The target is a bacterial DUF35 domain-containing protein.

Target sequence: MSYNDLTPTPDADSKPFWEGCRNHELLFQKCAACGEIRWPPGILCPHCHSREVEMVRSGGKGTIYSYVIYHQPFHPEFADKVPYVVAIVELEEGPMLITNIVECPHESLACDMPVRVHWDDVSEECTLPKFRPV

Starting minibinder sequence: QKKIKVKLKKGDSLEEIKNKLSEFIDDEEIKKKLVIMLVIGMQSPDFPNSLFSEEEFEELLKQIKKNSKKSKNKGYIAEIVFPN

Predicted structure:
Amino acid sequence: MSYNDLTPTPDADSKPFWEGCRNHELLFQKCAACGEIRWPPGILCPHCHSREVEMVRSGGKGTIYSYVIYHQPFHPEFADKVPYVVAIVELEEGPMLITNIVECPHESLACDMPVRVHWDDVSEECTLPKFRPV
Amino acid sequence: QKKIKVKLKKGDSLEEIKNKLSEFIDDEEIKKKLVIMLVIGMQSPDFPNSLFSEEEFEELLKQIKKNSKKSKNKGYIAEIVFPN
């Protein structure tokens, strides 16, 4: 399995999020009935089941909730990428994203550490929202 | 903050990984996110930032297991850091 086989496959609900990333905008669904800002996207609000939704732009700021540092590659093609950080980032608006922490010495990583979005333009068609220290 | 060590193998199911985390984490929503973080992180250093359904994750795990049967299956000890 090549590295590129894991790129996002947008569906109708997630397409606005990925298109937003290409424009360096972090967009989430907000329930128009109850106000919940959510990830992942869906047709129905998970709390009140309304179909009424609007898109809102996050400021791209949050904190590290949890993280893991991978020191050994599970696939040989990632040998040049270790060590790398995978984290759950909790945005100020509420959504939690599973992403990478970059531009951070690993000894400096900590839960509750403030971070901001760092856009990784992987290709013309794919931009990933990664996070870095503020 | 606390650190826990979880041994991961390429053949582990989502339920097996959840069970390993259940000794340390009671919250089901947090546990689900941690499982996804561990599985996706094993597959790619630049994985897509999207939450797959359980069916999609199970299918991904089947593909990983199928692709890895040609090599010896070795475990990896993941050290997860999370809040108290």

All structures and outcomes here were computed, with each verdict resting on a predicted interface rather than an experiment.

## Design 1: M42L

M42L left predicted binding about the same and was not kept. In the binder's second helix, leucine lay against the target's Tyr70 and Phe74 just as methionine had, suggesting that either hydrophobic side chain could cover these rings.

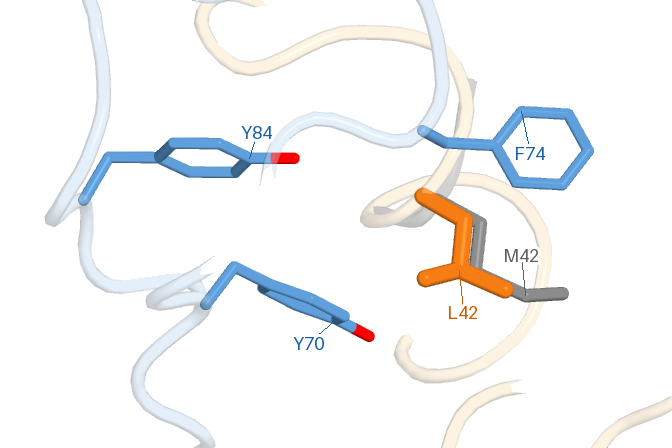
M42L near target Tyr70, Phe74 and Tyr84, with the old side chain gray, the new one orange and target residues blue. In every panel, a dashed line is a polar contact in that particular model; the description keeps to bonds found in a majority of the models.

## Design 2: S50W

With S50W, the modelled interface was no better or worse, so the starting sequence remained the working design. The binder's loop serine had grazed target Trp18 and Trp39. Tryptophan made a backbone hydrogen bond to Trp39, but its large ring found no steady packing.

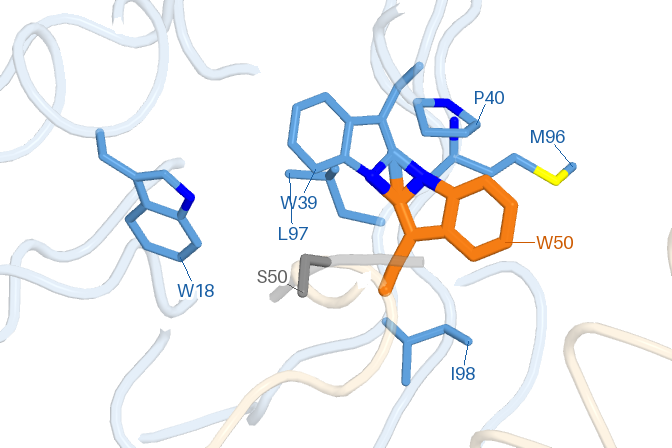
S50W with target residues including Trp18, Trp39 and Pro40.

## Design 3: P48F and Y76I

The binder carrying P48F and Y76I was predicted to bind better and became the working design. Its loop residue Pro48 had only brushed target Pro8 and Trp18, whereas phenylalanine rested against target Asp5 and Leu6. In the binder's second strand, Tyr76 had hydrogen-bonded to the backbone of target Ile69 and His71 and contacted Tyr70, Gln72 and Phe74; isoleucine merely skimmed His71. The added aromatic surface in the loop may have outweighed that loss, but the pose also shifted, and neither replacement can be credited alone.

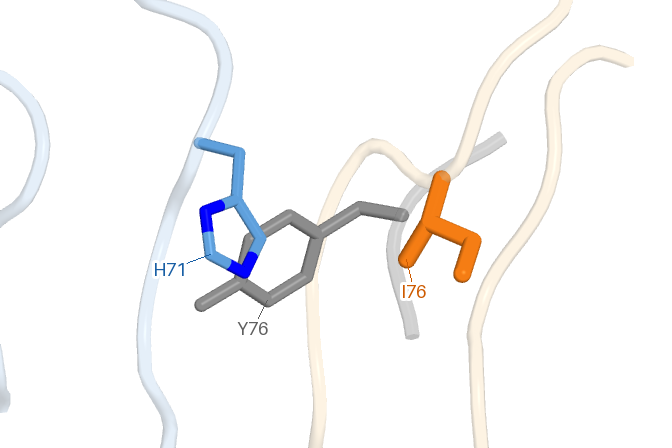
Y76I beside target His71, with the old binder laid onto the new pose.

## Design 4: F82Y

F82Y improved the modelled interface and was carried forward. Both rings, in the binder's second strand, made only glancing contact with target Tyr65, Ser66 and Cys111, so local contacts did not explain the gain. Elsewhere, binder Lys10 met target Phe74 and binder Lys33 met target Tyr65, which may reflect a small change in seating.

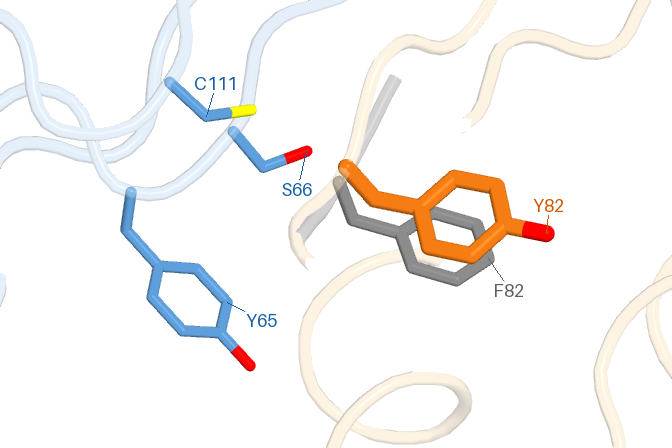
F82Y near target Tyr65, Ser66 and Cys111.

## Design 5: I76T and E79H

Together, I76T and E79H worsened predicted binding and were dropped. In the working design, binder Ile76 lay against target Tyr70, Pro73 and Phe74. Threonine kept Phe74, touched Gln72 and hydrogen-bonded to the target backbone at His71 and Gln72. Along the same binder strand, His79 reproduced the glutamate's contacts with target Ile69 and His71. Trading hydrophobic cover for polar bonds may have been costly, although losing the glutamate's charge could also have mattered.

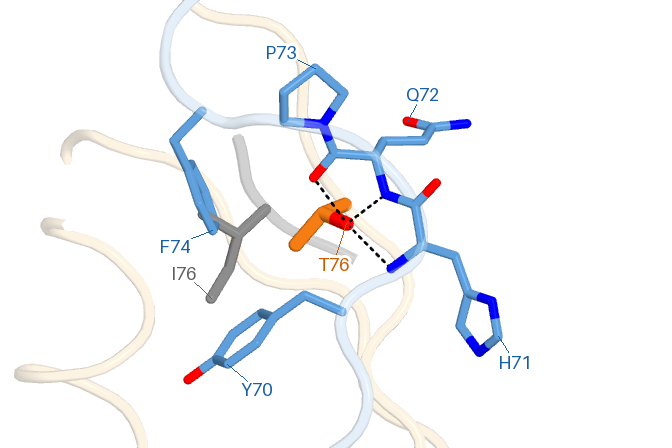
I76T along the target stretch from Tyr70 to Phe74.

## Design 6: F52W and E79D

F52W with E79D made no appreciable difference to predicted binding, and neither was retained. Binder loop position 52 had no consistent target contact with either ring. The shorter Asp79 stopped packing against target His71 but kept the hydrogen bond to it and the backbone pairing with target Ile69, which may be what this position chiefly supplied.

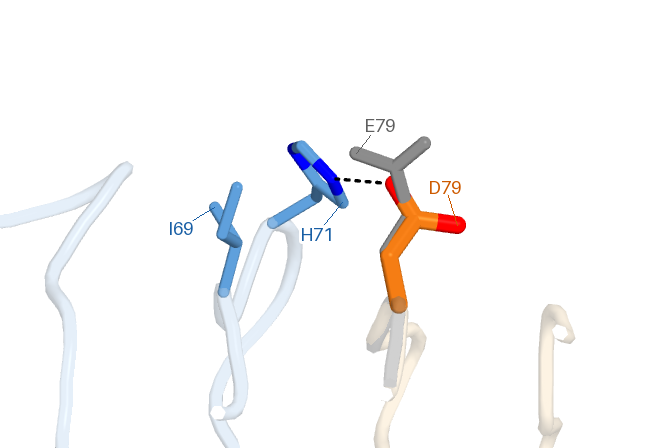
E79D beside target Ile69 and His71.

## Design 7: V81L

The modelled interface deteriorated with V81L, and valine stayed. Both residues, in the binder's second strand, made a backbone hydrogen bond to target Ser66, paired backbones with target Tyr67 and leaned against it. These unchanged contacts offered no explanation. The longer leucine may have nudged the binder, since its Ser71 and Asn73 lost contacts with target Phe74 and Gln72, respectively.

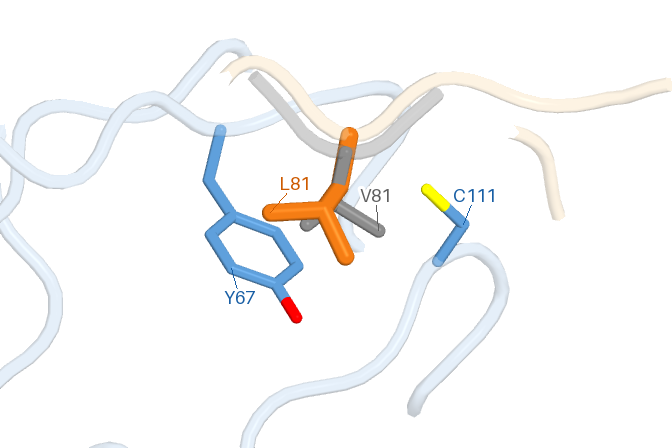
V81L next to target Tyr67 and Cys111.

## Design 8: S71Y

The S71Y variant was predicted to bind worse and was set aside. The binder's loop serine had nestled against target Phe74 and hydrogen-bonded to its backbone. Tyrosine gave up both interactions to lie on target Pro76, and nearby binder Asn73 lost its hold on target Gln72 and Pro73. The ring was probably too bulky for the close approach between these loops.

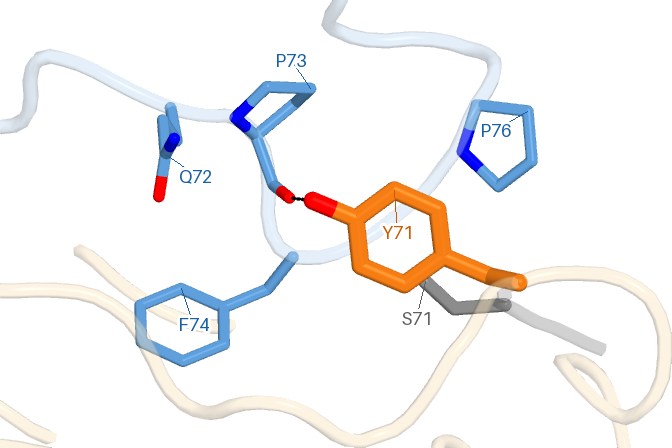
S71Y among target Gln72, Pro73, Phe74 and Pro76.

## Design 9: G75L and Y82I

Combining G75L and Y82I made the modelled interface worse, so both were discarded. The binder's loop Gly75 had made a backbone hydrogen bond to target Gln72, which leucine hardly reached. Binder Ile82, like the tyrosine, stayed at the fringe of target Tyr65, Ser66 and Cys111. Glycine permits backbone shapes that leucine resists, a plausible cause, but position 82 had already mattered without close contact and could share the blame.

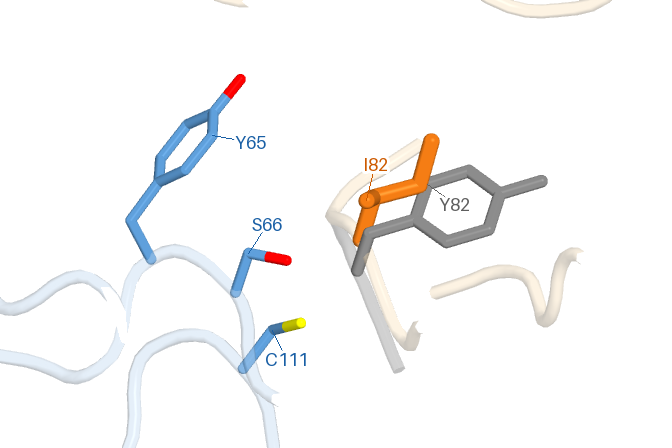
Y82I near target Tyr65, Ser66 and Cys111.

## Design 10: N49Q

Predicted binding held level with N49Q, which was not adopted. The binder's loop asparagine had only brushed target Trp39, and the longer glutamine found no lasting partner. There was apparently little to lose by moving the amide.

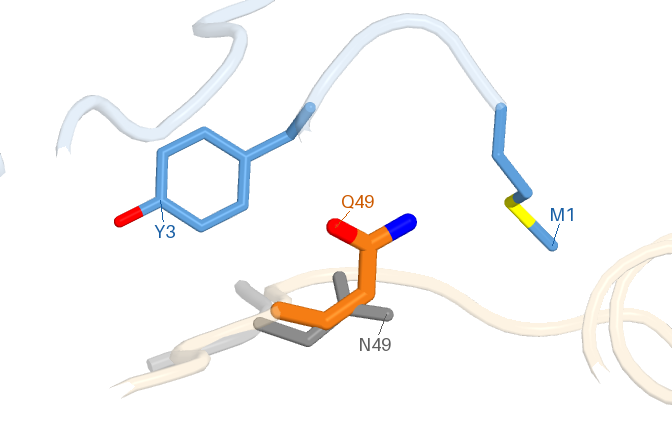
N49Q with target Met1 and Tyr3.

## Design 11: A78I

A78I left the modelled interface about as good as before, and alanine remained. From the binder's second strand, isoleucine reached target Val68 and Phe74 as well as Tyr70, alanine's partner. However, binder Met37 lost contacts with Val68 and Tyr70, and binder Leu38 with Tyr70. The larger side chain may simply have taken over surface that the helix already covered.

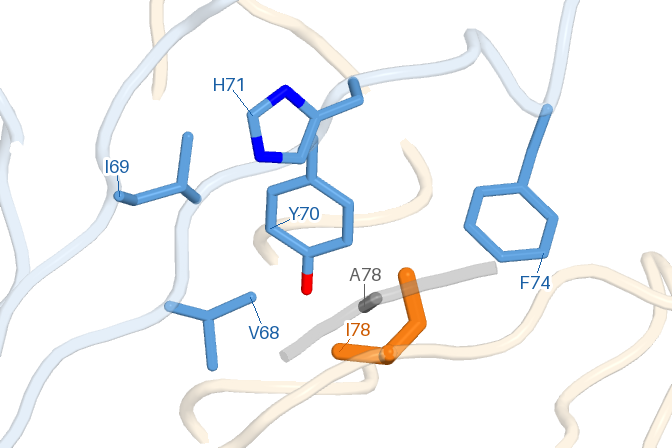
A78I with target residues including Val68, Tyr70 and Phe74.

## Design 12: L34I

The L34I variant was predicted to bind about as well as the working design and went no further. Either isomer, in the binder's second helix, scarcely met target Ser66, so moving the branch point presumably changed little that the target encountered.

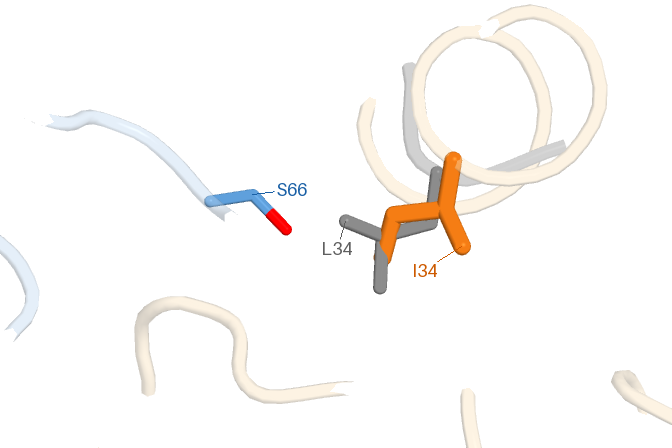
L34I beside target Ser66.

## Design 13: P45I and F48W

With P45I and F48W, the modelled interface deteriorated, and neither loop replacement was kept. Binder Ile45 retained proline's contacts with target Phe78, Lys81, Tyr84 and Asn100 but lost Tyr3. Binder Phe48 by now sat among target Phe17, Trp18, Trp39, Leu97, Ile98, Thr99 and Pro129. Tryptophan exchanged the last three for Pro8 and Leu128. The larger ring may have fitted this mostly hydrophobic pocket less well, or the loop may have needed proline's rigidity.

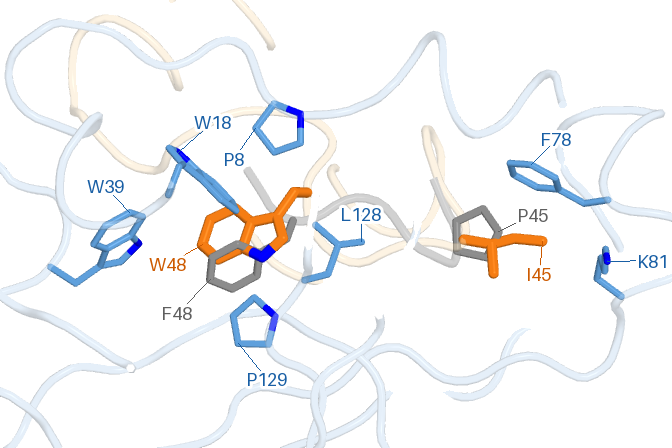
F48W and P45I with target residues including Trp18, Trp39, Phe78 and Lys81.

## Design 14: I36Y

I36Y gave better predicted binding and joined the working design. In the binder's second helix, tyrosine only skirted target Ile98, as isoleucine had, so the benefit had no direct explanation. It may have come from adjustments elsewhere: binder Leu8 gained contact with target Tyr70 and Phe74, while binder Leu38 moved its packing from Tyr70 to target Val68.

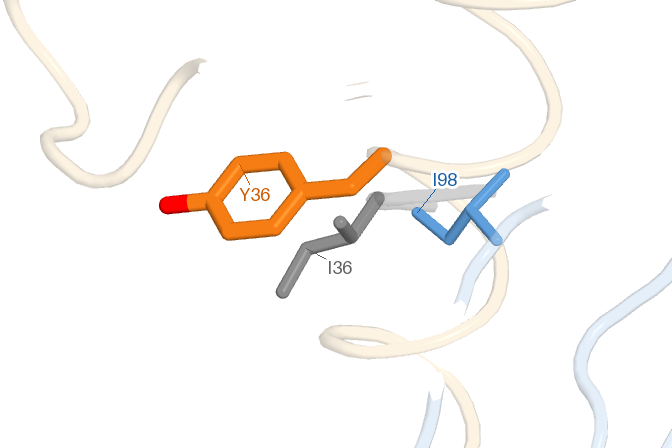
I36Y next to target Ile98.

## Design 15: P45M

P45M was predicted to weaken binding, and proline stayed in the binder's loop. Methionine preserved the packing against target Phe78, Lys81 and Tyr84 and the backbone hydrogen bond to target Asn100. Nearby, though, binder Ser44 lost target Phe78 and binder Phe48 lost target Leu128. Proline's ring may have held the loop in shape for its neighbours, which would also fit the design containing P45I.

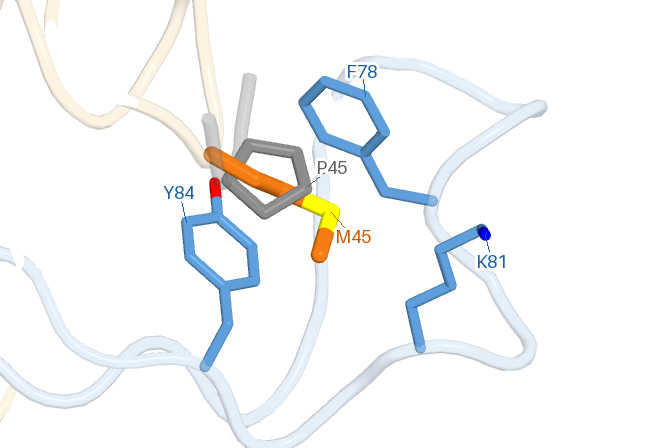
P45M among target Phe78, Lys81 and Tyr84.

## Design 16: V81S

The modelled interface neither improved nor deteriorated with V81S, so valine was retained. Serine kept the binder strand's backbone bonds to target Ser66 and Tyr67, still touched Tyr67 and added a hydrogen bond to it. Set beside V81L, this suggested that small size mattered more here than hydrophobicity.

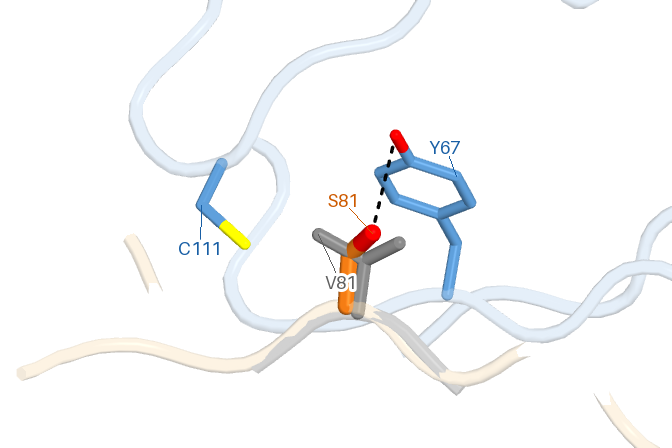
V81S next to target Tyr67 and Cys111.

## Design 17: S68H and V81I

The pair S68H and V81I led to worse predicted binding and was not carried forward. In the binder's third helix, histidine settled against target Phe74, which serine had only grazed. Binder Ile81 kept valine's contacts with target Ser66 and Tyr67, while binder Asn49 and Phe52 lost target Ile98 and Pro41, respectively. A size limit at position 81 would fit all the replacements tried there, but the histidine's role was not isolated.

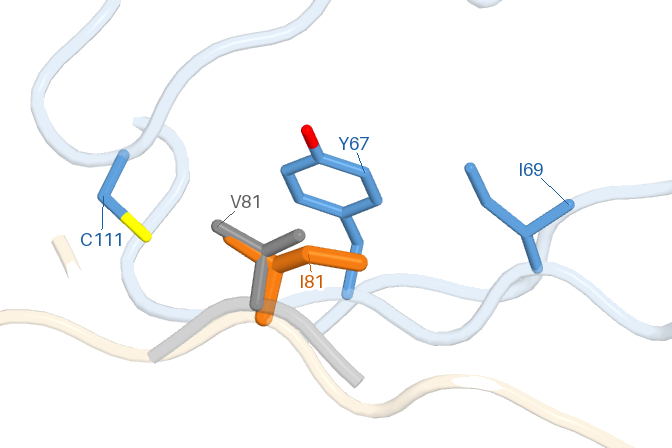
V81I with target Tyr67, Ile69 and Cys111.

## Design 18: M37I

The M37I variant was predicted to bind far worse and was rejected. From the binder's second helix, Met37 had spanned target Ser66, Tyr67 and Val68 on one strand and Val86, Ala87 and Ile88 on another. Isoleucine no longer reached Ser66 or Tyr67, and a backbone hydrogen bond to target Tyr70 did not compensate. Methionine's long, flexible chain probably filled this site in a way that a shorter, branched one could not.

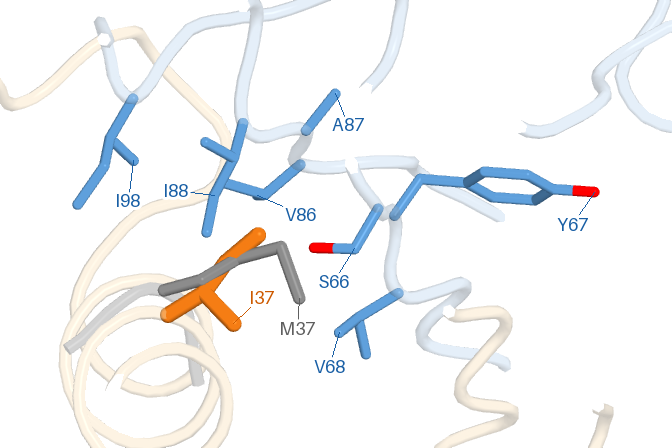
M37I amid target residues including Ser66, Tyr67, Val68, Val86 and Ile88.

## The best design and what the target favored

The best design was Design 14, carrying P48F, Y76I, F82Y and I36Y. It was predicted to bind far better than the start, and its interface was modelled with confidence.

Final sequence: QKKIKVKLKKGDSLEEIKNKLSEFIDDEEIKKKLVYMLVIGMQSPDFFNSLFSEEEFEELLKQIKKNSKKSKNKGIIAEIVYPN

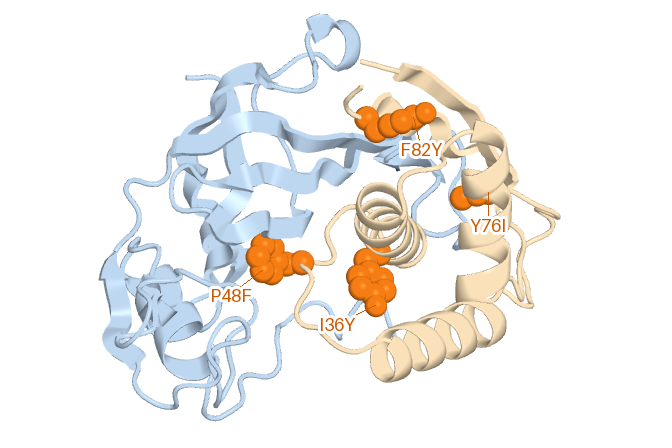
The whole final complex, with the target pale blue, the binder pale orange and side chains that differ from the start as orange spheres.

The predictions favored a binder that covered the target's strands with hydrophobic side chains and paired with their edge. The clearest preference was for long, unbranched Met37 across the target's sheet. Binder positions 79 and 81 supplied backbone pairing with target Ile69 and Tyr67; an acidic residue suited the first, and a small one, valine or serine, the second. Target Tyr70 and Phe74 drew hydrophobic partners in binder Leu8, Ile76 and methionine or leucine at 42.

In the binder's loops, the models favored rigid Pro45 against target Phe78 and Tyr84, and small Ser71 beside the target loop bearing Phe74. Aromatic Phe48, near target Phe17 and Trp18, and flexible Gly75 also belonged to the better designs, although they, like Ile76, were tested only in pairs. Tyrosines at the peripheral binder positions 36 and 82 were favored for reasons their own contacts did not reveal.

The predictions argued against isoleucine at binder position 37, replacing Pro45, and adding bulk at 71 or 81. Larger side chains at 49, 50 and 78 brought no predicted benefit, even where they added contacts.